Student: What surface does this nanobody cover on its target, the 50S ribosomal protein L25 from Buchnera aphidicola?

Tutor: A helical stretch with aromatic and basic side chains, a neighbouring strand and the loop after it. All structures and binding outcomes here are computed, not measured.

Student: The target sequence is MFVIHAEKRLQCGTNYSKRLRRVKNRIPIIVYGFKKSHICLSLDHDTIFNIYKKPKFHSNTITLVVSNEKYLVFLKSIQMHSFKLKILHIDFLYKP

The starting nanobody is EVQLVESGGGLVQAGGSLRLSCVASGITISGRLMAWYRQPPGNERDWVATILGGSTDYADSVKGRFTVSRDNAKNTLYLQMNSLEPEDTATYYCWDFGSRIWGQGTLVTVSS

This is the structural model for those sequences.
Amino acid sequence: MFVIHAEKRLQCGTNYSKRLRRVKNRIPIIVYGFKKSHICLSLDHDTIFNIYKKPKFHSNTITLVVSNEKYLVFLKSIQMHSFKLKILHIDFLYKP
Amino acid sequence: EVQLVESGGGLVQAGGSLRLSCVASGITISGRLMAWYRQPPGNERDWVATILGGSTDYADSVKGRFTVSRDNAKNTLYLQMNSLEPEDTATYYCWDFGSRIWGQGTLVTVSS
């Protein structure tokens, strides 16, 4: 089981996401599904770049810790840069 | 239905070389994020190498000895393994991050 610390994002838009990656080296993520409101978060790129290589990250429940709250999620998709080994965006699904 | 079929494993002496192949069907491997993993006897699967387009990354333990590549025309991912060591003994697996499909694996045994 993976525990990953995330931060809430002030904005979910494309321009903010580009600045987040460039300036703060963070990956924008979104959590949605199961009739719950979506949330926009961010993760540290280097932390995820080490974890995404582990097989269990792709199949197991992931715990996102945001301040004092925990969200149980599954990995839905990873968007990679078209020609660099760099993670651009991650989608998670809420666990029911 | 995505399938990945690994081959090329076998018994080799330390210092030797092998080239593993992973033939894909149900997907076109060109430009996809793919990887090689290995599972030593009695252990969990460990990451070996990742390829995306022309970019590659390697585990420290294999860097400089292993090379991942692909042949888009044959829809095949390769792992060239040189200067093999007994610690490289494992079942090697091909992985596609998009479809989350493993191959069946190919056994590599490196004798001292």

Numbering is sequential along each chain, with no antibody scheme. What happens on swapping the binder's phenylalanine 97 to methionine?

Tutor: Phe97, in CDR3, rests against the target's Tyr52 and His58. Predicted binding is weaker, and no reliable pose emerges. A flat ring probably suits those aromatic neighbours better than a flexible chain.

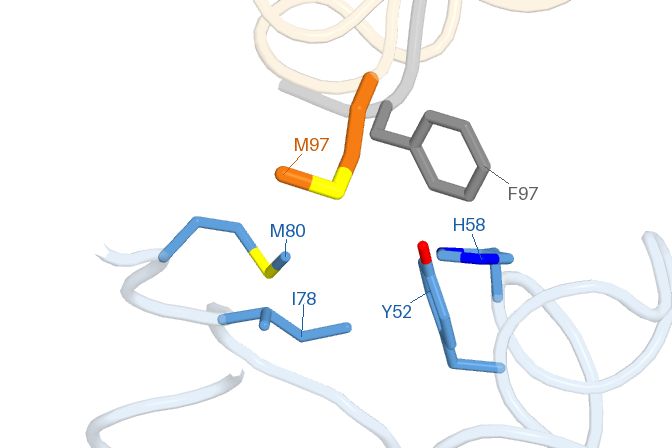
Phenylalanine 97 to methionine near the target's Tyr52 and His58, with the old side chain gray, the new one orange and target residues blue. The close-ups each come from a single predicted structure, whose polar contacts are dashed; the text goes by what most predictions agree on, which may be fewer bonds.

Student: And leucine 33 to proline?

Tutor: This CDR1 leucine touches the target's Met80. The variant is far inferior by the score and cannot be placed confidently. Proline may distort the backbone, so we keep the starting design.

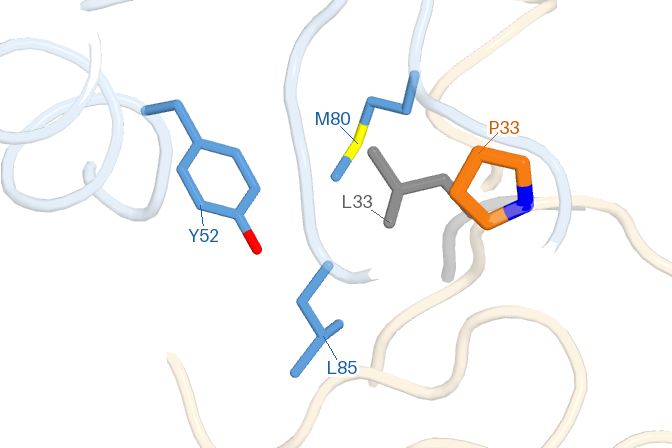
Leucine 33 to proline, near the target's Tyr52, Met80 and Leu85.

Student: What about leucine 52 to histidine with arginine 100 to tryptophan?

Tutor: Leu52, in CDR2, contacts the target's Met80 and Leu85. Arg100, in CDR3, hydrogen-bonds to the target backbone at His58, Leu75 and Lys76. Predicted binding is much weaker, with no dependable pose. Tryptophan could hardly reproduce those bonds, but either swap may be responsible.

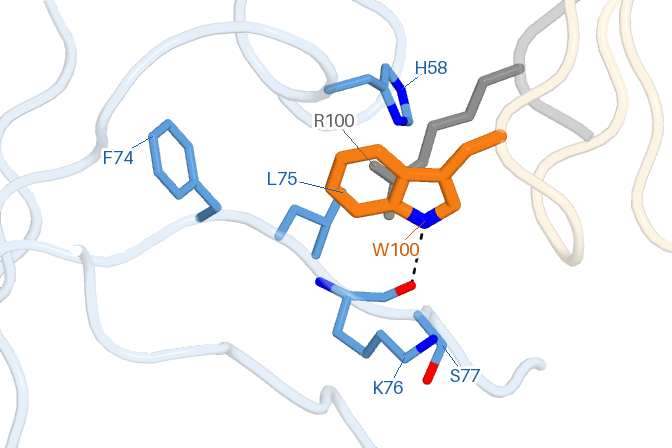
Arginine 100 to tryptophan, near the target's His58, Leu75 and Lys76.

Student: Suppose we change only leucine 52 to tyrosine.

Tutor: From the same contacts with Met80 and Leu85, this step gives stronger predicted binding and becomes the working design. Tyrosine keeps both, reaches the target's His81, Phe83 and Lys84, and hydrogen-bonds to the His81 backbone. That coverage apparently outweighs the binder's Ser55 losing its bond to the Phe83 backbone and its packing against Leu85.

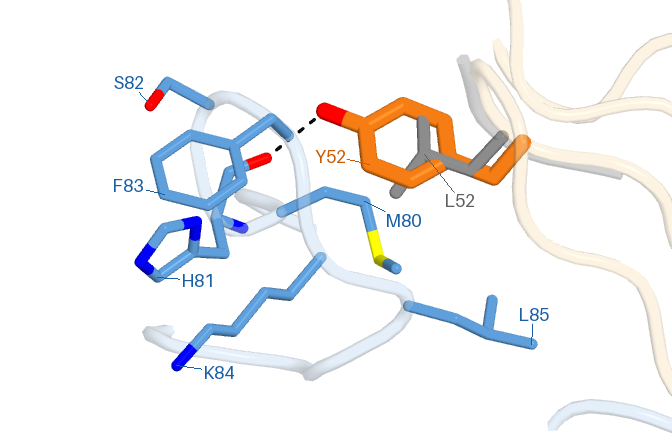
Leucine 52 to tyrosine, beside target residues Met80 through Leu85.

Student: How about leucine 33 to phenylalanine with aspartate 57 to asparagine?

Tutor: Leu33 meets the target's Met80, while Asp57, in CDR2, forms a salt bridge with the target's Lys53. The pair is far inferior by the score, and its pose is uncertain. Losing the charge could matter, though this step cannot separate the swaps.

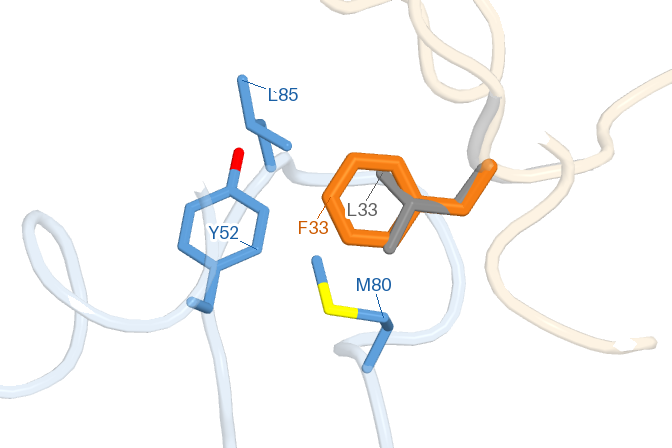
Leucine 33 to phenylalanine, laid onto the earlier design's pose, near the target's Tyr52, Met80 and Leu85.

Student: And leucine 33 to phenylalanine with serine 55 to aspartate?

Tutor: Leu33 still lies against Met80, and Ser55, in CDR2, only grazes the target's Phe83 and Leu85. Predicted binding comes out much weaker. Without a trustworthy pose, the contacts offer no explanation.

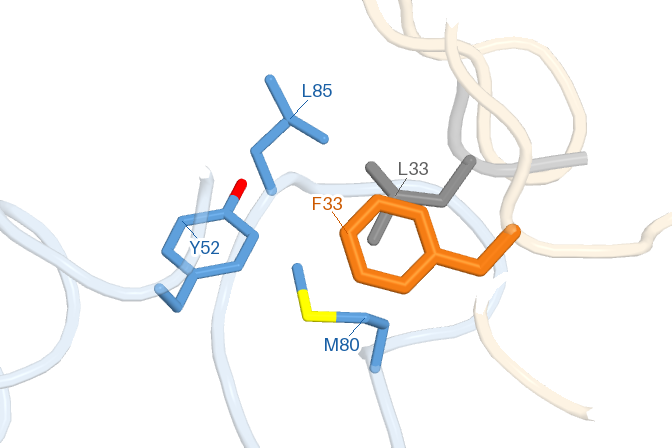
Leucine 33 to phenylalanine, with the target's Tyr52, Met80 and Leu85.

Student: What of glycine 53 to histidine with serine 55 to aspartate?

Tutor: Gly53, also in CDR2, has no lasting target contact, and Ser55 just brushes the loop. This pair is superior by the score and joins the working design. His53 bonds to the target's Ser82 backbone and leans on Phe83, while Asp55 packs against Leu85 and bonds to its backbone. Both plausibly help anchor the loop.

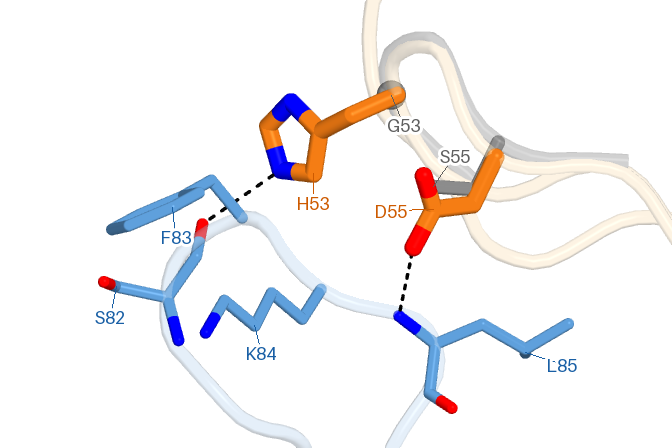
Glycine 53 to histidine and serine 55 to aspartate, beside target residues Ser82 through Leu85.

Student: What does aspartate 57 to asparagine do alone?

Tutor: Asp57 pairs with the target's Lys53. Predicted binding is far weaker after the swap, and no convincing pose remains. Asparagine is similar in size but neutral, which suggests the charge matters.

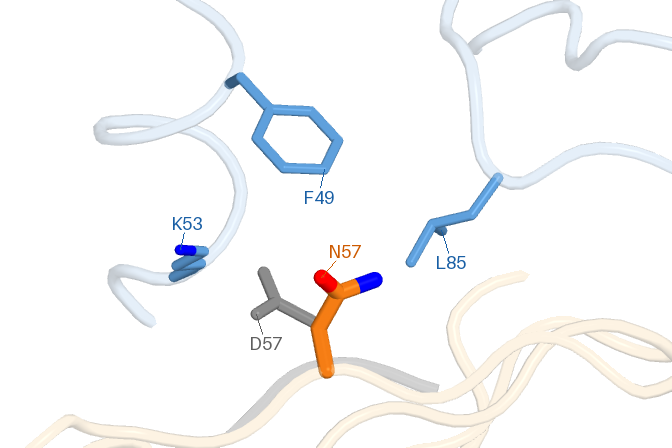
Aspartate 57 to asparagine, laid onto the earlier design's pose, near the target's Phe49, Lys53 and Leu85.

Student: And returning the binder's tyrosine 52 to leucine?

Tutor: The tyrosine spans the target's Met80, His81, Phe83, Lys84 and Leu85. By the score, the reversal is far inferior. Leucine misses Phe83 and His81, backbone bond included, and the binder's Thr50 loses a hydrogen bond to the target's Tyr52. The ring's reach and hydroxyl both seem useful.

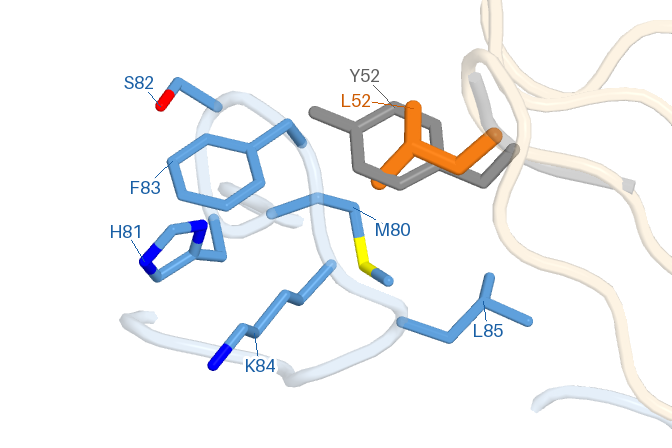
Tyrosine 52 to leucine, beside target residues Met80 through Leu85.

Student: What follows from aspartate 55 to leucine?

Tutor: Asp55 touches the target's Leu85 and bonds to its backbone. Predicted binding gets weaker. Leucine contacts Lys84 and Leu85, but its side chain cannot hydrogen-bond. The binder's Thr50 also loses its hold on the target's Tyr52 and Leu85, and the binder's Tyr52 leaves Phe83. A polar anchor probably helps seat CDR2.

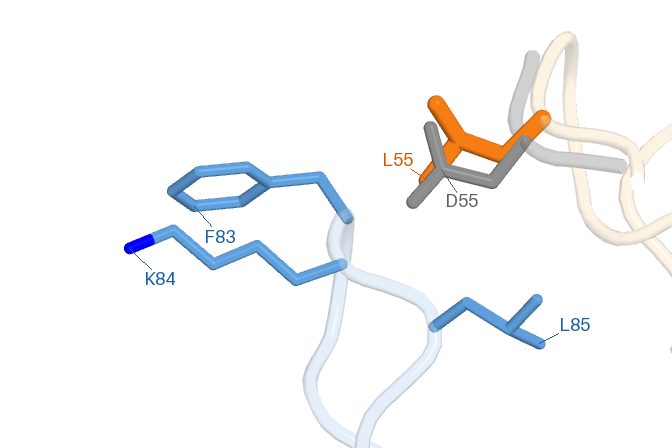
Aspartate 55 to leucine, near the target's Phe83, Lys84 and Leu85.

Student: And histidine 53 to arginine?

Tutor: His53 bonds to the target's Ser82 backbone and touches Phe83. Predicted binding is essentially unchanged, so histidine stays. Arginine makes the same contacts, which likely explains the tie.

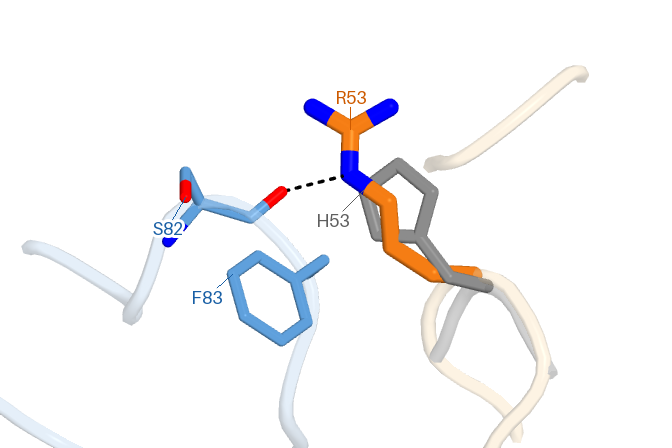
Histidine 53 to arginine, near the target's Ser82 and Phe83.

Student: How does tryptophan 95 to threonine fare?

Tutor: Trp95, in CDR3, lies against the target's His58. The swap proves far inferior by the score. Threonine makes no stable target contact, and the binder's Thr50 loses its bond to the target's Tyr52. The binder's Arg100 now packs against His58, but apparently cannot replace the large ring.

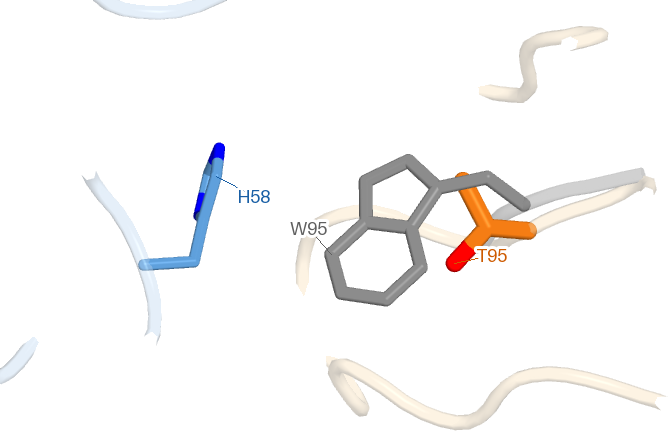
Tryptophan 95 to threonine, near the target's His58.

Student: What about leucine 33 to phenylalanine by itself?

Tutor: Leu33 touches the target's Met80. This time predicted binding is stronger, and the working design takes the swap. Phe33 reaches the target's Tyr52 and Leu85 as well as Met80, probably filling the space between helix and loop.

Context matters here. The much weaker variant pairing Phe33 with Asp55 differs from this one only in having glycine at 53, so the predictions favor that pair once His53 is present.

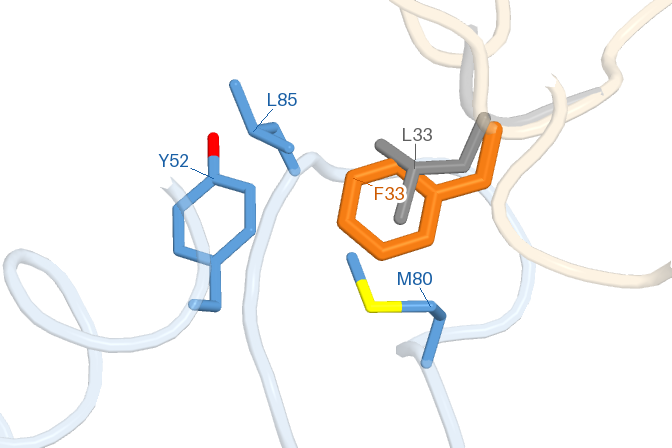
Leucine 33 to phenylalanine, beside the target's Tyr52, Met80 and Leu85.

Student: And the binder's tyrosine 52 to lysine?

Tutor: That tyrosine covers much of the target's loop and bonds to the His81 backbone. Lysine is inferior by the score. It retains Met80, Lys84 and Leu85 but misses His81 and Phe83, and the binder's His53 loses its Ser82 bond. New packing by the binder's Thr50 on the target's Tyr52, and by Asp55 on Lys84, seems insufficient to compensate.

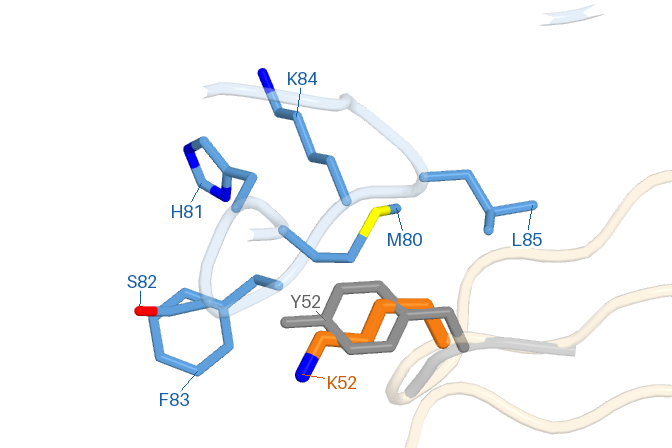
Tyrosine 52 to lysine, beside target residues Met80 through Leu85.

Student: What happens with phenylalanine 33 to isoleucine?

Tutor: Phe33 bridges the target's Tyr52, Met80 and Leu85. The swap leaves predicted binding much weaker. Isoleucine keeps Met80 and Leu85, but both its contact and the binder's Thr50 bond with the target's Tyr52 disappear. Being hydrophobic is apparently not enough without the ring's reach.

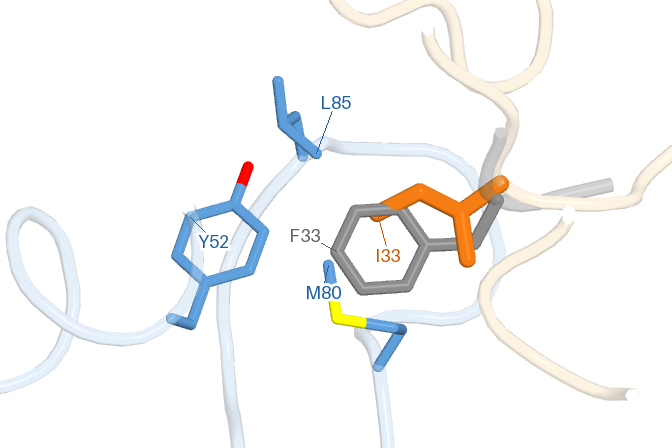
Phenylalanine 33 to isoleucine, near the target's Tyr52, Met80 and Leu85.

Student: And phenylalanine 33 to threonine?

Tutor: Replacing that same bridging ring gives a design far inferior by the score, with no credible pose. Threonine is probably too small and polar for the spot.

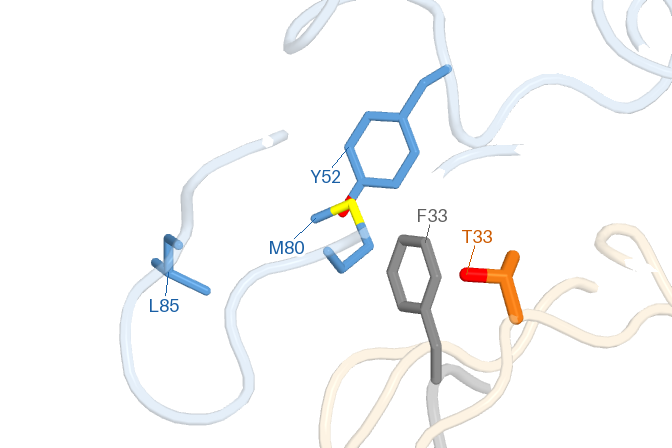
Phenylalanine 33 to threonine, near the target's Tyr52, Met80 and Leu85.

Student: Which design is best overall?

Tutor: The one carrying Phe33, Tyr52, His53 and Asp55. Its predicted binding is far stronger than the start's, and its modelled interface is confident.

Its sequence is EVQLVESGGGLVQAGGSLRLSCVASGITISGRFMAWYRQPPGNERDWVATIYHGDTDYADSVKGRFTVSRDNAKNTLYLQMNSLEPEDTATYYCWDFGSRIWGQGTLVTVSS

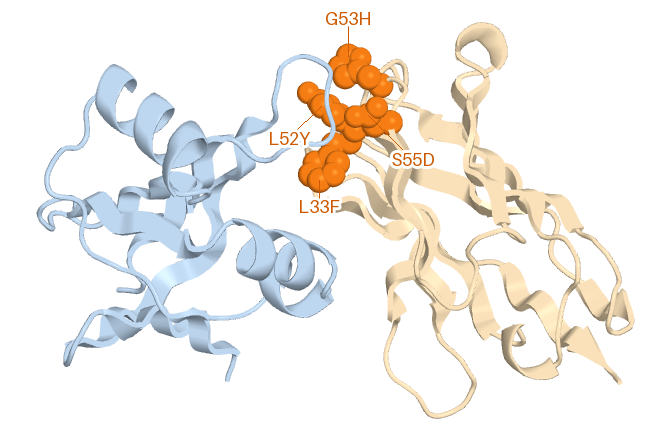
The final complex, with the target pale blue, the binder pale orange and side chains differing from the start as orange spheres.

Student: So what does this target want from a binder?

Tutor: The predictions favor aromatic packing with well-placed polar anchors. On the loop side, they favor phenylalanine at binder position 33 to bridge the target's Tyr52, Met80 and Leu85, and tyrosine at 52 to reach His81 and Phe83. Histidine or arginine at 53 and aspartate at 55 bond to the loop's backbone, with Phe33 and Asp55 favored together only when His53 accompanies them among these designs.

On the helical side, they favor the binder's Asp57 opposite the target's Lys53, and the rings of Trp95 and Phe97 around the target's His58. The binder's Arg100 bonds to the target backbone, while framework Tyr37, Trp47 and Trp102 cover the target's Lys53 and Pro55, though none of those four is tested alone.

The predictions argue against replacing the rings at binder positions 33, 52, 95 and 97 with smaller or flexible side chains, putting proline at 33 or leucine at 55, and removing the charge at 57.